Interviewer: How does a nanobody hold a mostly helical patch where small alanines and greasy leucines lie among charged and polar side chains? The target is an ester cyclase from Pseudomonadota.

Target sequence: MSQPGNATANSHRALIQQAFALQNAHEADALAALHAPDSVFQDIPLQAFPNGHEEMKTLWRDTWASLSNFTMDPDFIIADETGGAASFTMSGTHTGDFPGYPATGNTFSLKGASVIRIVDGKIVEWIDYWSTGDLEQQLQAR

Starting nanobody: EVQLVESGGGLVQAGGSLRLSCVASGITSSSPLMAWYRQPPGNERDWVATILGSETFYADSVKGRFTVSRDNAKNTLYLQMNSLEPEDTATYYCWDKSYGIWGQGTLVTVSS

The two are predicted to dock like this:
Amino acid sequence: MSQPGNATANSHRALIQQAFALQNAHEADALAALHAPDSVFQDIPLQAFPNGHEEMKTLWRDTWASLSNFTMDPDFIIADETGGAASFTMSGTHTGDFPGYPATGNTFSLKGASVIRIVDGKIVEWIDYWSTGDLEQQLQAR
Amino acid sequence: EVQLVESGGGLVQAGGSLRLSCVASGITSSSPLMAWYRQPPGNERDWVATILGSETFYADSVKGRFTVSRDNAKNTLYLQMNSLEPEDTATYYCWDKSYGIWGQGTLVTVSS
């Protein structure tokens, strides 16, 4: 369903999809360019709160180096004039020392969500939520 | 065995235009993700533009002036540079994510 007010919402949904695509392509420079210079990125379960584009790119690159084939595949994206939200499945293989866990070699697949705010076509806030308990359970070898 | 060769650099007056080409050889399939970077004299390599499938992304400093595109039939990535400024002076490098390789670069000098 498309209405005049939904043109902005459609562009915001597309921006969120592009961000997931760039994250999954592991393209830090292009992904950061979707963010305003003072954008707030937070990964709540990791308590990761990078300050500015360079720290955001460092966090992302470190994550991708530690988790082989890491992806966050969105299942559901909604958006409005102010931003949006997405649910996703994140997965990968734990091949490097990720915060709190020496490499285990185990794969994981778990659900999470993102809350996003967008101003003037740039992401100004992106906050990720997922369960450390679910991750810990999957990283334990049996 | 996969190689990227950039061309099209040179000396140009401020306000002018150049088109850079990056030809990939030895590939078996087109890469969905390629990019342009540049290294100004005496400085670190900076990101310029990325193409991912049909989507394009640009550094703020070049947005509106530069356009990245590609011709998959020719395995060629392009960078159209308009309204060039002296600050655009750099060696421009092509990068291919799928093969993890860089070209050797092409020098662009913009004189005032």
């Amino acid at each position: 369903m498309s209405q005049p007010g939904n043109a902005t919402a459609n562009s915001h949904r597309a921006l969120i999809q592009q961000a997931f695509a760039l994250q999954n392509a592991h393209e830090a420079d292009a992904l950061a360019a979707l963010h305003a210079p003072d954008s707030v990125f937070q990964d709540i379960p990791l308590q990761a709160f990078p300050n500015g584009h360079e720290e955001m790119k460092t966090l992302w690159r470190d994550t991708w180096a530690s988790l082989s084939n890491f992806t966050m595949d969105p299942d559901f994206i909604i958006a409005d004039e102010t931003g949006g939200a997405a649910s996703f499945t994140m997965s990968g293989t734990h091949t490097g020392d990720f915060p709190g866990y020496p490499a285990t070699g185990n794969t994981f697949s778990l659900k999470g969500a993102s809350v996003i705010r967008i101003v003037d076509g740039k992401i100004v806030e992106w906050i990720d939520y997922w369960s450390t308990g679910d991750l810990e359970q999957q990283l334990q070898a049996r | 065995e996969v190689q990227l060769v950039e061309s099209g650099g040179g000396l140009v007056q401020a306000g002018g235009s150049l088109r850079l080409s990056c030809v990939a050889s030895g590939i078996t399939s087109s890469s969905p993700l390629m990019a342009w970077y540049r290294q100004p004299p005496g400085n670190e390599r900076d990101w310029v533009a990325t193409i991912l499938g049909s989507e394009t992304f640009y550094a703020d400093s070049v947005k509106g002036r530069f356009t990245v595109s590609r011709d998959n039939a020719k395995n060629t990535l392009y960078l159209q540079m308009n309204s060039l400024e002296p600050e655009d002076t750099a060696t421009y490098y092509c990068w291919d994510k799928s093969y993890g390789i860089w070209g050797q670069g092409t020098l662009v000098t913009v004189s005032s």

Designer: It has to cover the nonpolar surface while giving the polar groups partners. At the start, the binder's Leu52 and Phe57 in CDR2 and its framework Trp47 lie against the helices, while Leu33 and Thr50 touch the target's loop residue Glu27. The binder's Tyr37 and Glu55 hydrogen bond to the target's Asp29 and Gln18, respectively, and its Asp60 forms a salt bridge with the target's Lys122. Numbering is sequential along each chain, not by an antibody scheme. All structures and binding effects here are predicted, not measured.

Interviewer: Could L33V, in CDR1, give the binder a tighter hold?

Designer: Yes, a much tighter predicted hold, and this candidate becomes the current lead. Valine rests against the target's Glu27 as leucine does, and now the binder's Lys97, in CDR3, reaches that glutamate too. The shorter side chain may leave room for the lysine to approach.

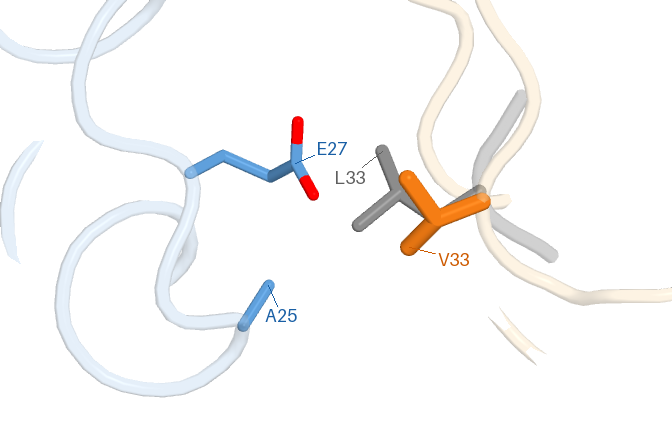
L33V beside the target's Ala25 and Glu27, with the old side chain gray, the new one orange and target residues blue. Dashes in these pictures mark polar contacts in a single prediction; a bond that most other predictions lack is treated as absent in the text.

Interviewer: What impact does E55L, in CDR2, have on binding strength?

Designer: Predicted strength decreases, so Glu55 stays. Leucine cannot replace its hydrogen bond to the target's Gln18 and finds no lasting contact. The binder's Phe57 also loses touch with the target's Leu34. This position seems to need a polar partner for the glutamine.

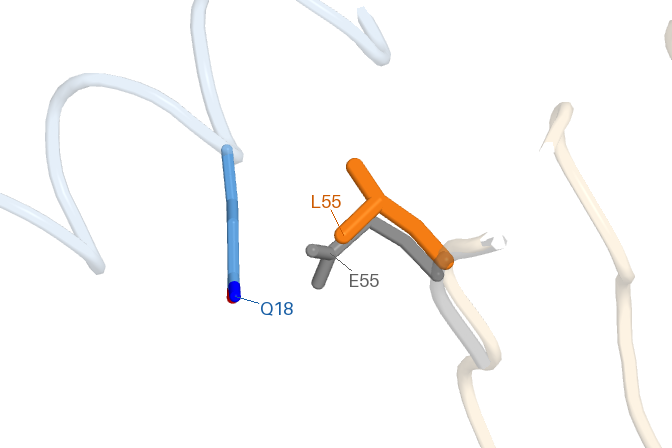
E55L with the target's Gln18.

Interviewer: Do V33Q and F57L together weaken or strengthen the grip?

Designer: They weaken the predicted grip greatly, with no reliable binding arrangement. In the current lead, Val33 touches the target's Glu27, and Phe57 spreads over its Gln18, Leu22, Ala30 and Leu34. Glutamine adds length and polarity while leucine removes a broad ring, and either could be responsible.

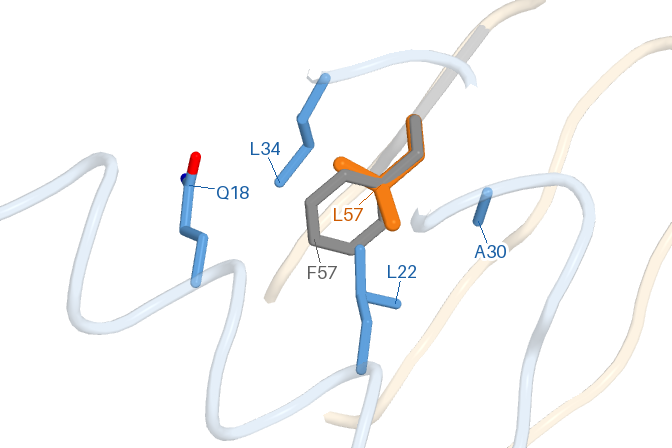
F57L laid onto the earlier design's pose, with the target's Gln18, Leu22, Ala30 and Leu34.

Interviewer: Could L52F, E55T and F57H tighten the hold?

Designer: No, the modelled hold is far looser, and the binder's placement becomes uncertain. Phenylalanine adds bulk where Leu52 meets the target's Ala21, Leu22 and Ala25. Threonine may be too short to reach the target's Gln18, and histidine puts a polar ring on a largely greasy surface. Their effects cannot be separated.

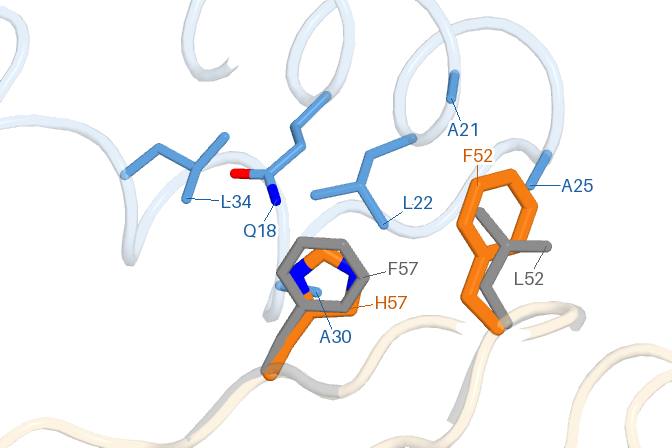
L52F and F57H laid onto the earlier design's pose, with the target's Gln18, Ala21, Leu22, Ala25, Ala30 and Leu34.

Interviewer: How do T50I and F57W affect binding strength?

Designer: Predicted strength falls sharply, leaving no trustworthy complex. In the current lead, Thr50 in CDR2 only grazes the target's Glu27 and Ala30, while Phe57 already lies against the helices. Both substitutions add bulk, so crowding is plausible, as is a cost for losing the threonine hydroxyl.

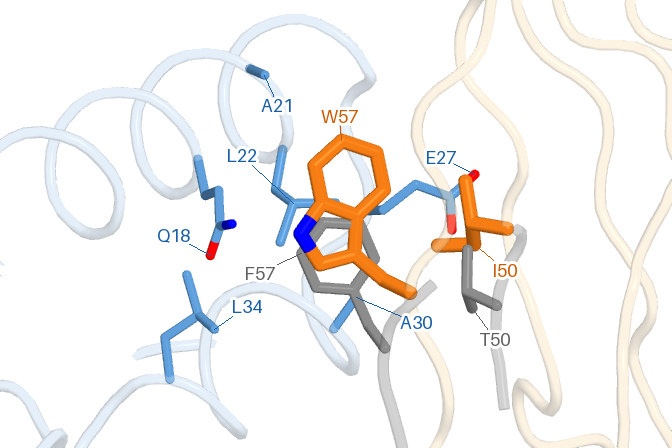
F57W and T50I with the target's Gln18, Ala21, Leu22, Glu27, Ala30 and Leu34.

Interviewer: Is the grip weaker or stronger with Y99H and G100K, in CDR3?

Designer: Stronger, by prediction, and both enter the current lead. Neither position touches the target consistently before or after, so contacts do not explain the gain. Replacing glycine might restrain the loop, but neither substitution can be credited alone.

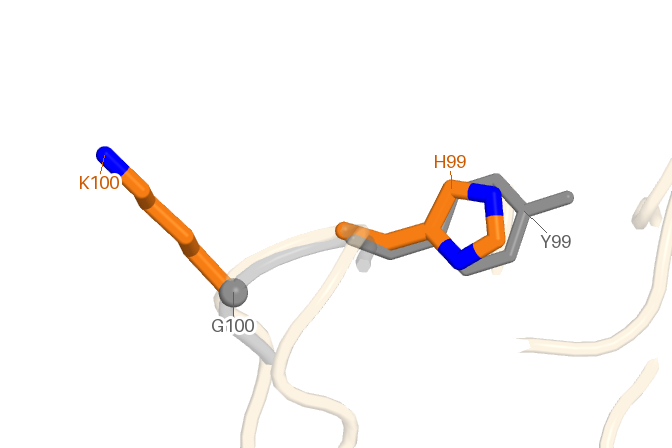
Y99H and G100K, with no target residue close enough to be drawn.

Interviewer: Could F57S with Y58S give a tighter hold?

Designer: No, a far looser one is expected, with no dependable docking. Serine is much too small to cover the surface beneath Phe57. Its CDR2 neighbour Tyr58 merely brushes the target's Ala33, so I suspect the loss of Phe57 more, though both rings go at once.

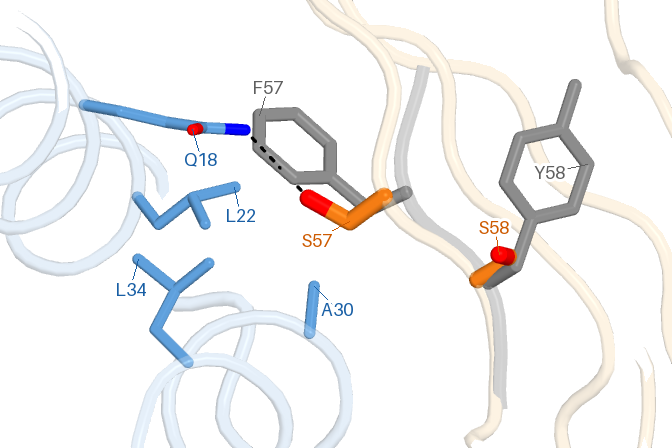
F57S and Y58S with the target's Gln18, Leu22, Ala30 and Leu34.

Interviewer: What do V33Y, T50N and Y58L do to binding strength?

Designer: Computed strength drops steeply, and no convincing fit emerges. Val33 and Thr50 both sit by the target's Glu27, where a large ring and an amide might be hard to accommodate. Position 58 has only its faint contact with the target's Ala33 to lose, but no single cause is isolated.

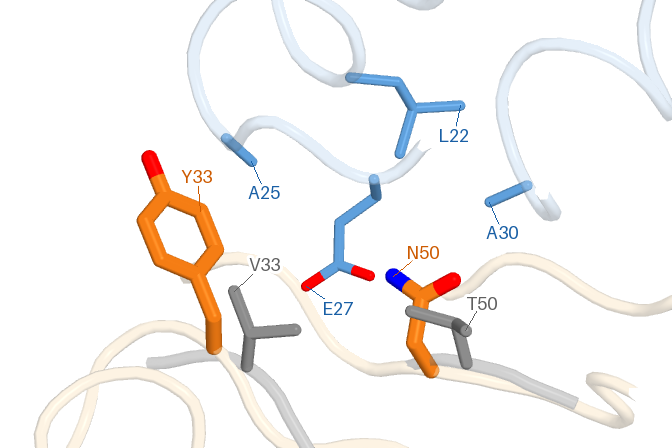
V33Y and T50N with the target's Leu22, Ala25, Glu27 and Ala30.

Interviewer: Do V33R and F57Y weaken or strengthen the grip?

Designer: They weaken it greatly in the prediction, and the binding geometry is unresolved. Arginine might seem a natural partner for the target's Glu27, but it is far longer than valine. Tyrosine brings a hydroxyl to the mostly nonpolar patch under Phe57. Either could spoil the fit.

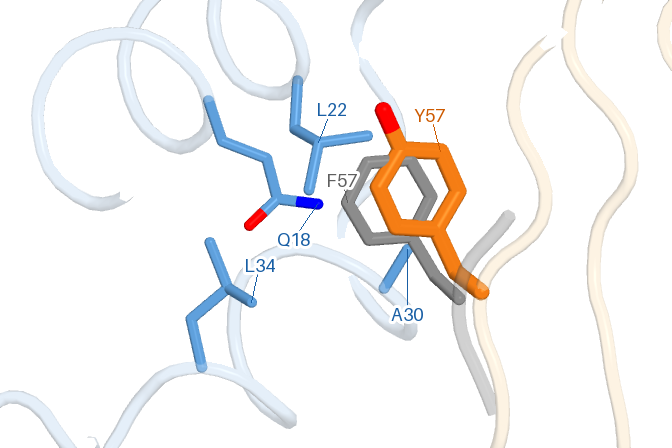
F57Y with the target's Gln18, Leu22, Ala30 and Leu34.

Interviewer: Could T50N, L52F and K97N make the hold tighter?

Designer: No, it is predicted to be much looser, without a credible placement. In the current lead, Lys97 lies against the target's Glu27, forms a salt bridge with it, and hydrogen bonds to the backbone of the target's His26. Asparagine has neither that reach nor that charge. Changing Thr50, and enlarging Leu52 over the target's Ala21 and Ala25, may also contribute.

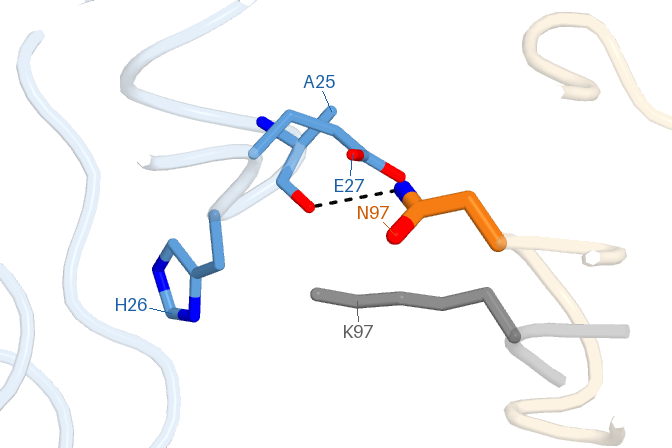
K97N with the target's Ala25, His26 and Glu27.

Interviewer: What is the impact of F57L, Y58R and K97L?

Designer: Expected binding strength decreases greatly, and the complex is again uncertain. Leucine at 97 can supply neither the salt bridge nor the side-chain hydrogen bond, leucine at 57 offers less surface, and arginine puts a charge near the target's Ala33. The blame cannot be divided.

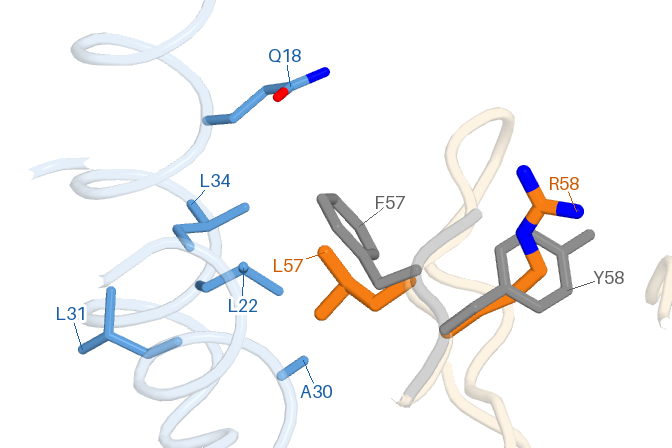
F57L and Y58R laid onto the earlier design's pose, with the target's Gln18, Leu22, Ala30, Leu31 and Leu34.

Interviewer: Do T50V and K97N loosen or firm up the grip?

Designer: The modelled grip loosens greatly, with no reliable orientation. Valine keeps threonine's shape but lacks its hydroxyl, and asparagine removes the positive charge. Both strip potential partners from the target's Glu27, which may be the common problem.

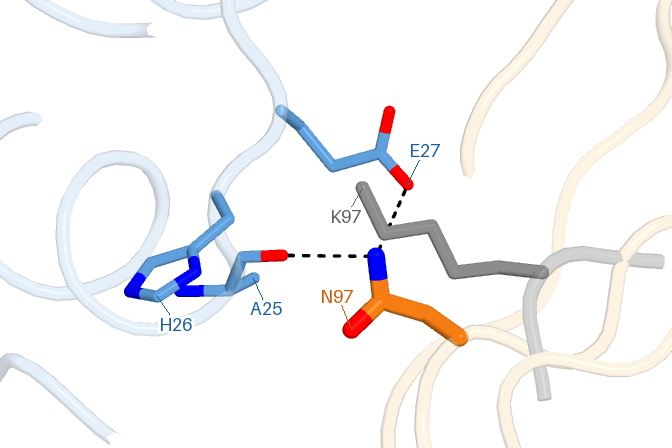
K97N with the target's Ala25, His26 and Glu27.

Interviewer: Could S30I and P32E in CDR1, together with Y58L, tighten the hold?

Designer: Yes, the predicted hold is tighter, and all three join the current lead. Positions 30 and 32 have no lasting target contact before or after, and position 58 gives up its light touch on the target's Ala33. However, the binder's Thr50 gains a hydrogen bond to the target's Glu27, suggesting an indirect adjustment of the fit.

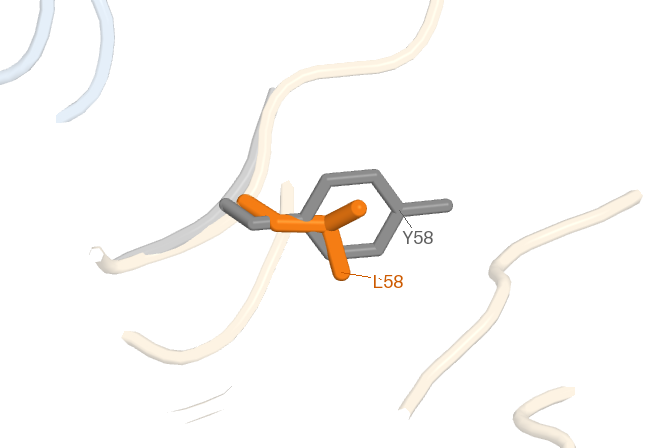
Y58L, with no target residue close enough to be drawn.

Interviewer: How does E32P, restoring the proline, affect binding strength?

Designer: Predicted strength decreases, so Glu32 stays, and this isolates it as useful in the current lead. Contacts offer no explanation, since neither residue steadily meets the target. Proline's constrained backbone may suit CDR1 less well.

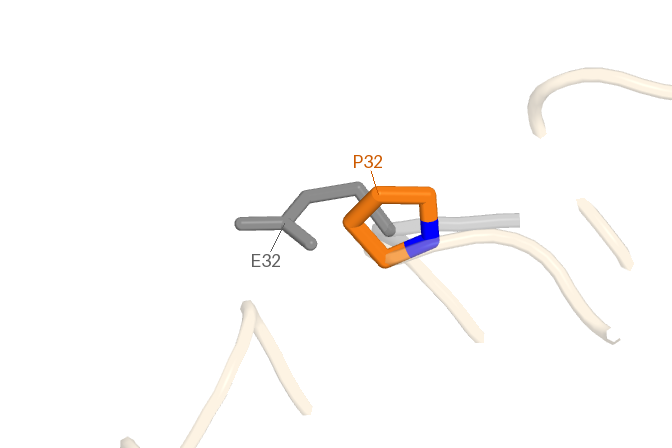
E32P, with no target residue close enough to be drawn.

Interviewer: Does T50I alone weaken or strengthen the grip?

Designer: It greatly weakens the computed grip, so Thr50 stays. Isoleucine still touches the target's Glu27 but cannot hydrogen bond to it. The binder's Tyr37 also loses its bond to the target's Asp29, and Phe57 comes away from the target's Ala30. I infer that both threonine's hydroxyl and its small size suit this spot.

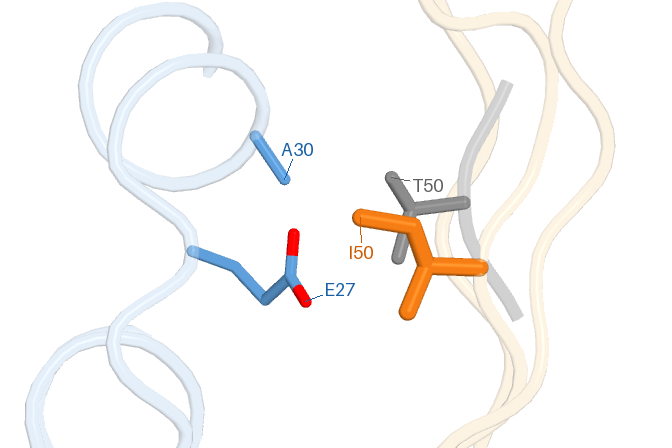
T50I with the target's Glu27 and Ala30.

Interviewer: Could F57L alone give a tighter hold?

Designer: No, the predicted hold is far looser, and Phe57 stays. In the current lead, the ring covers the target's Gln18, Leu22 and Ala30. Leucine keeps Leu22 and Ala30 and picks up Leu34, but loses Gln18, and the Thr50 hydrogen bond to the target's Glu27 disappears. Being greasy is apparently not enough, and the flat ring may help seat the whole binder.

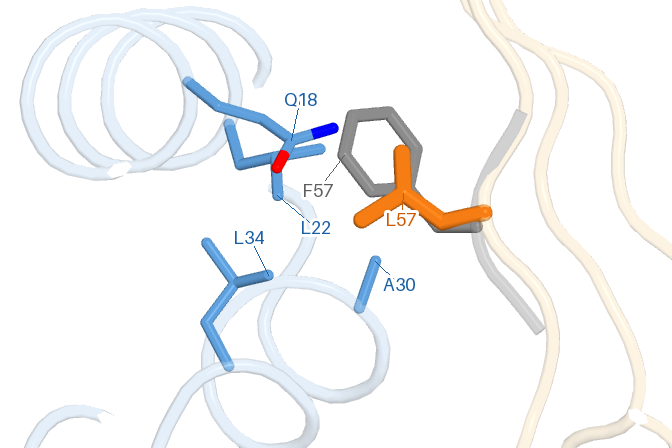
F57L with the target's Gln18, Leu22, Ala30 and Leu34.

Interviewer: Which design comes out best overall?

Designer: The candidate carrying S30I, P32E, L33V, Y58L, Y99H and G100K. It is predicted to bind far better than the starting nanobody, with a confidently modelled interface.

Its sequence is: EVQLVESGGGLVQAGGSLRLSCVASGITSISEVMAWYRQPPGNERDWVATILGSETFLADSVKGRFTVSRDNAKNTLYLQMNSLEPEDTATYYCWDKSHKIWGQGTLVTVSS

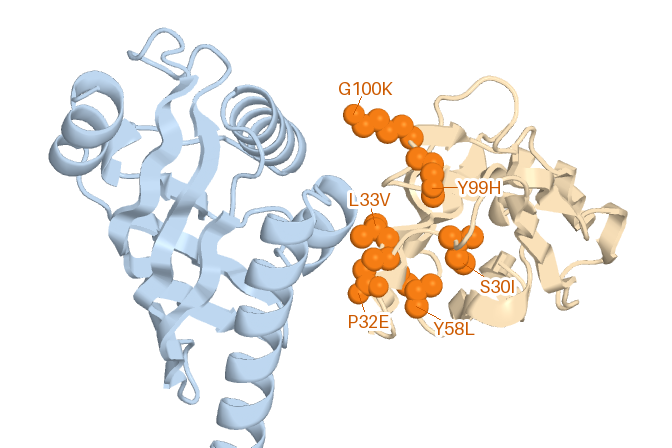
The whole final complex, with the target pale blue, the binder pale orange and side chains that differ from the start as orange spheres.

Interviewer: What does this target want from a binder?

Designer: Around the target's Glu27, the predictions favor a compact Val33, a small hydrogen-bonding Thr50 and a long, positive Lys97 that also reaches the target's His26. On the helices, they favor Phe57 over the target's Leu22 and Ala30, and a polar Glu55 for its Gln18. The best design also keeps Leu52 on the target's Ala21 and Ala25, along with the framework contacts of Tyr37, Trp47 and Asp60, though none of these is tested alone. Away from the contacts, glutamate is favored over proline at 32.

The predictions argue most directly against isoleucine at 50 and leucine at 55 or 57. Enlarging residue 33 or 52, removing the charge at 97, or putting other rings at 57 also looks unfavorable, though that evidence comes only from combined substitutions.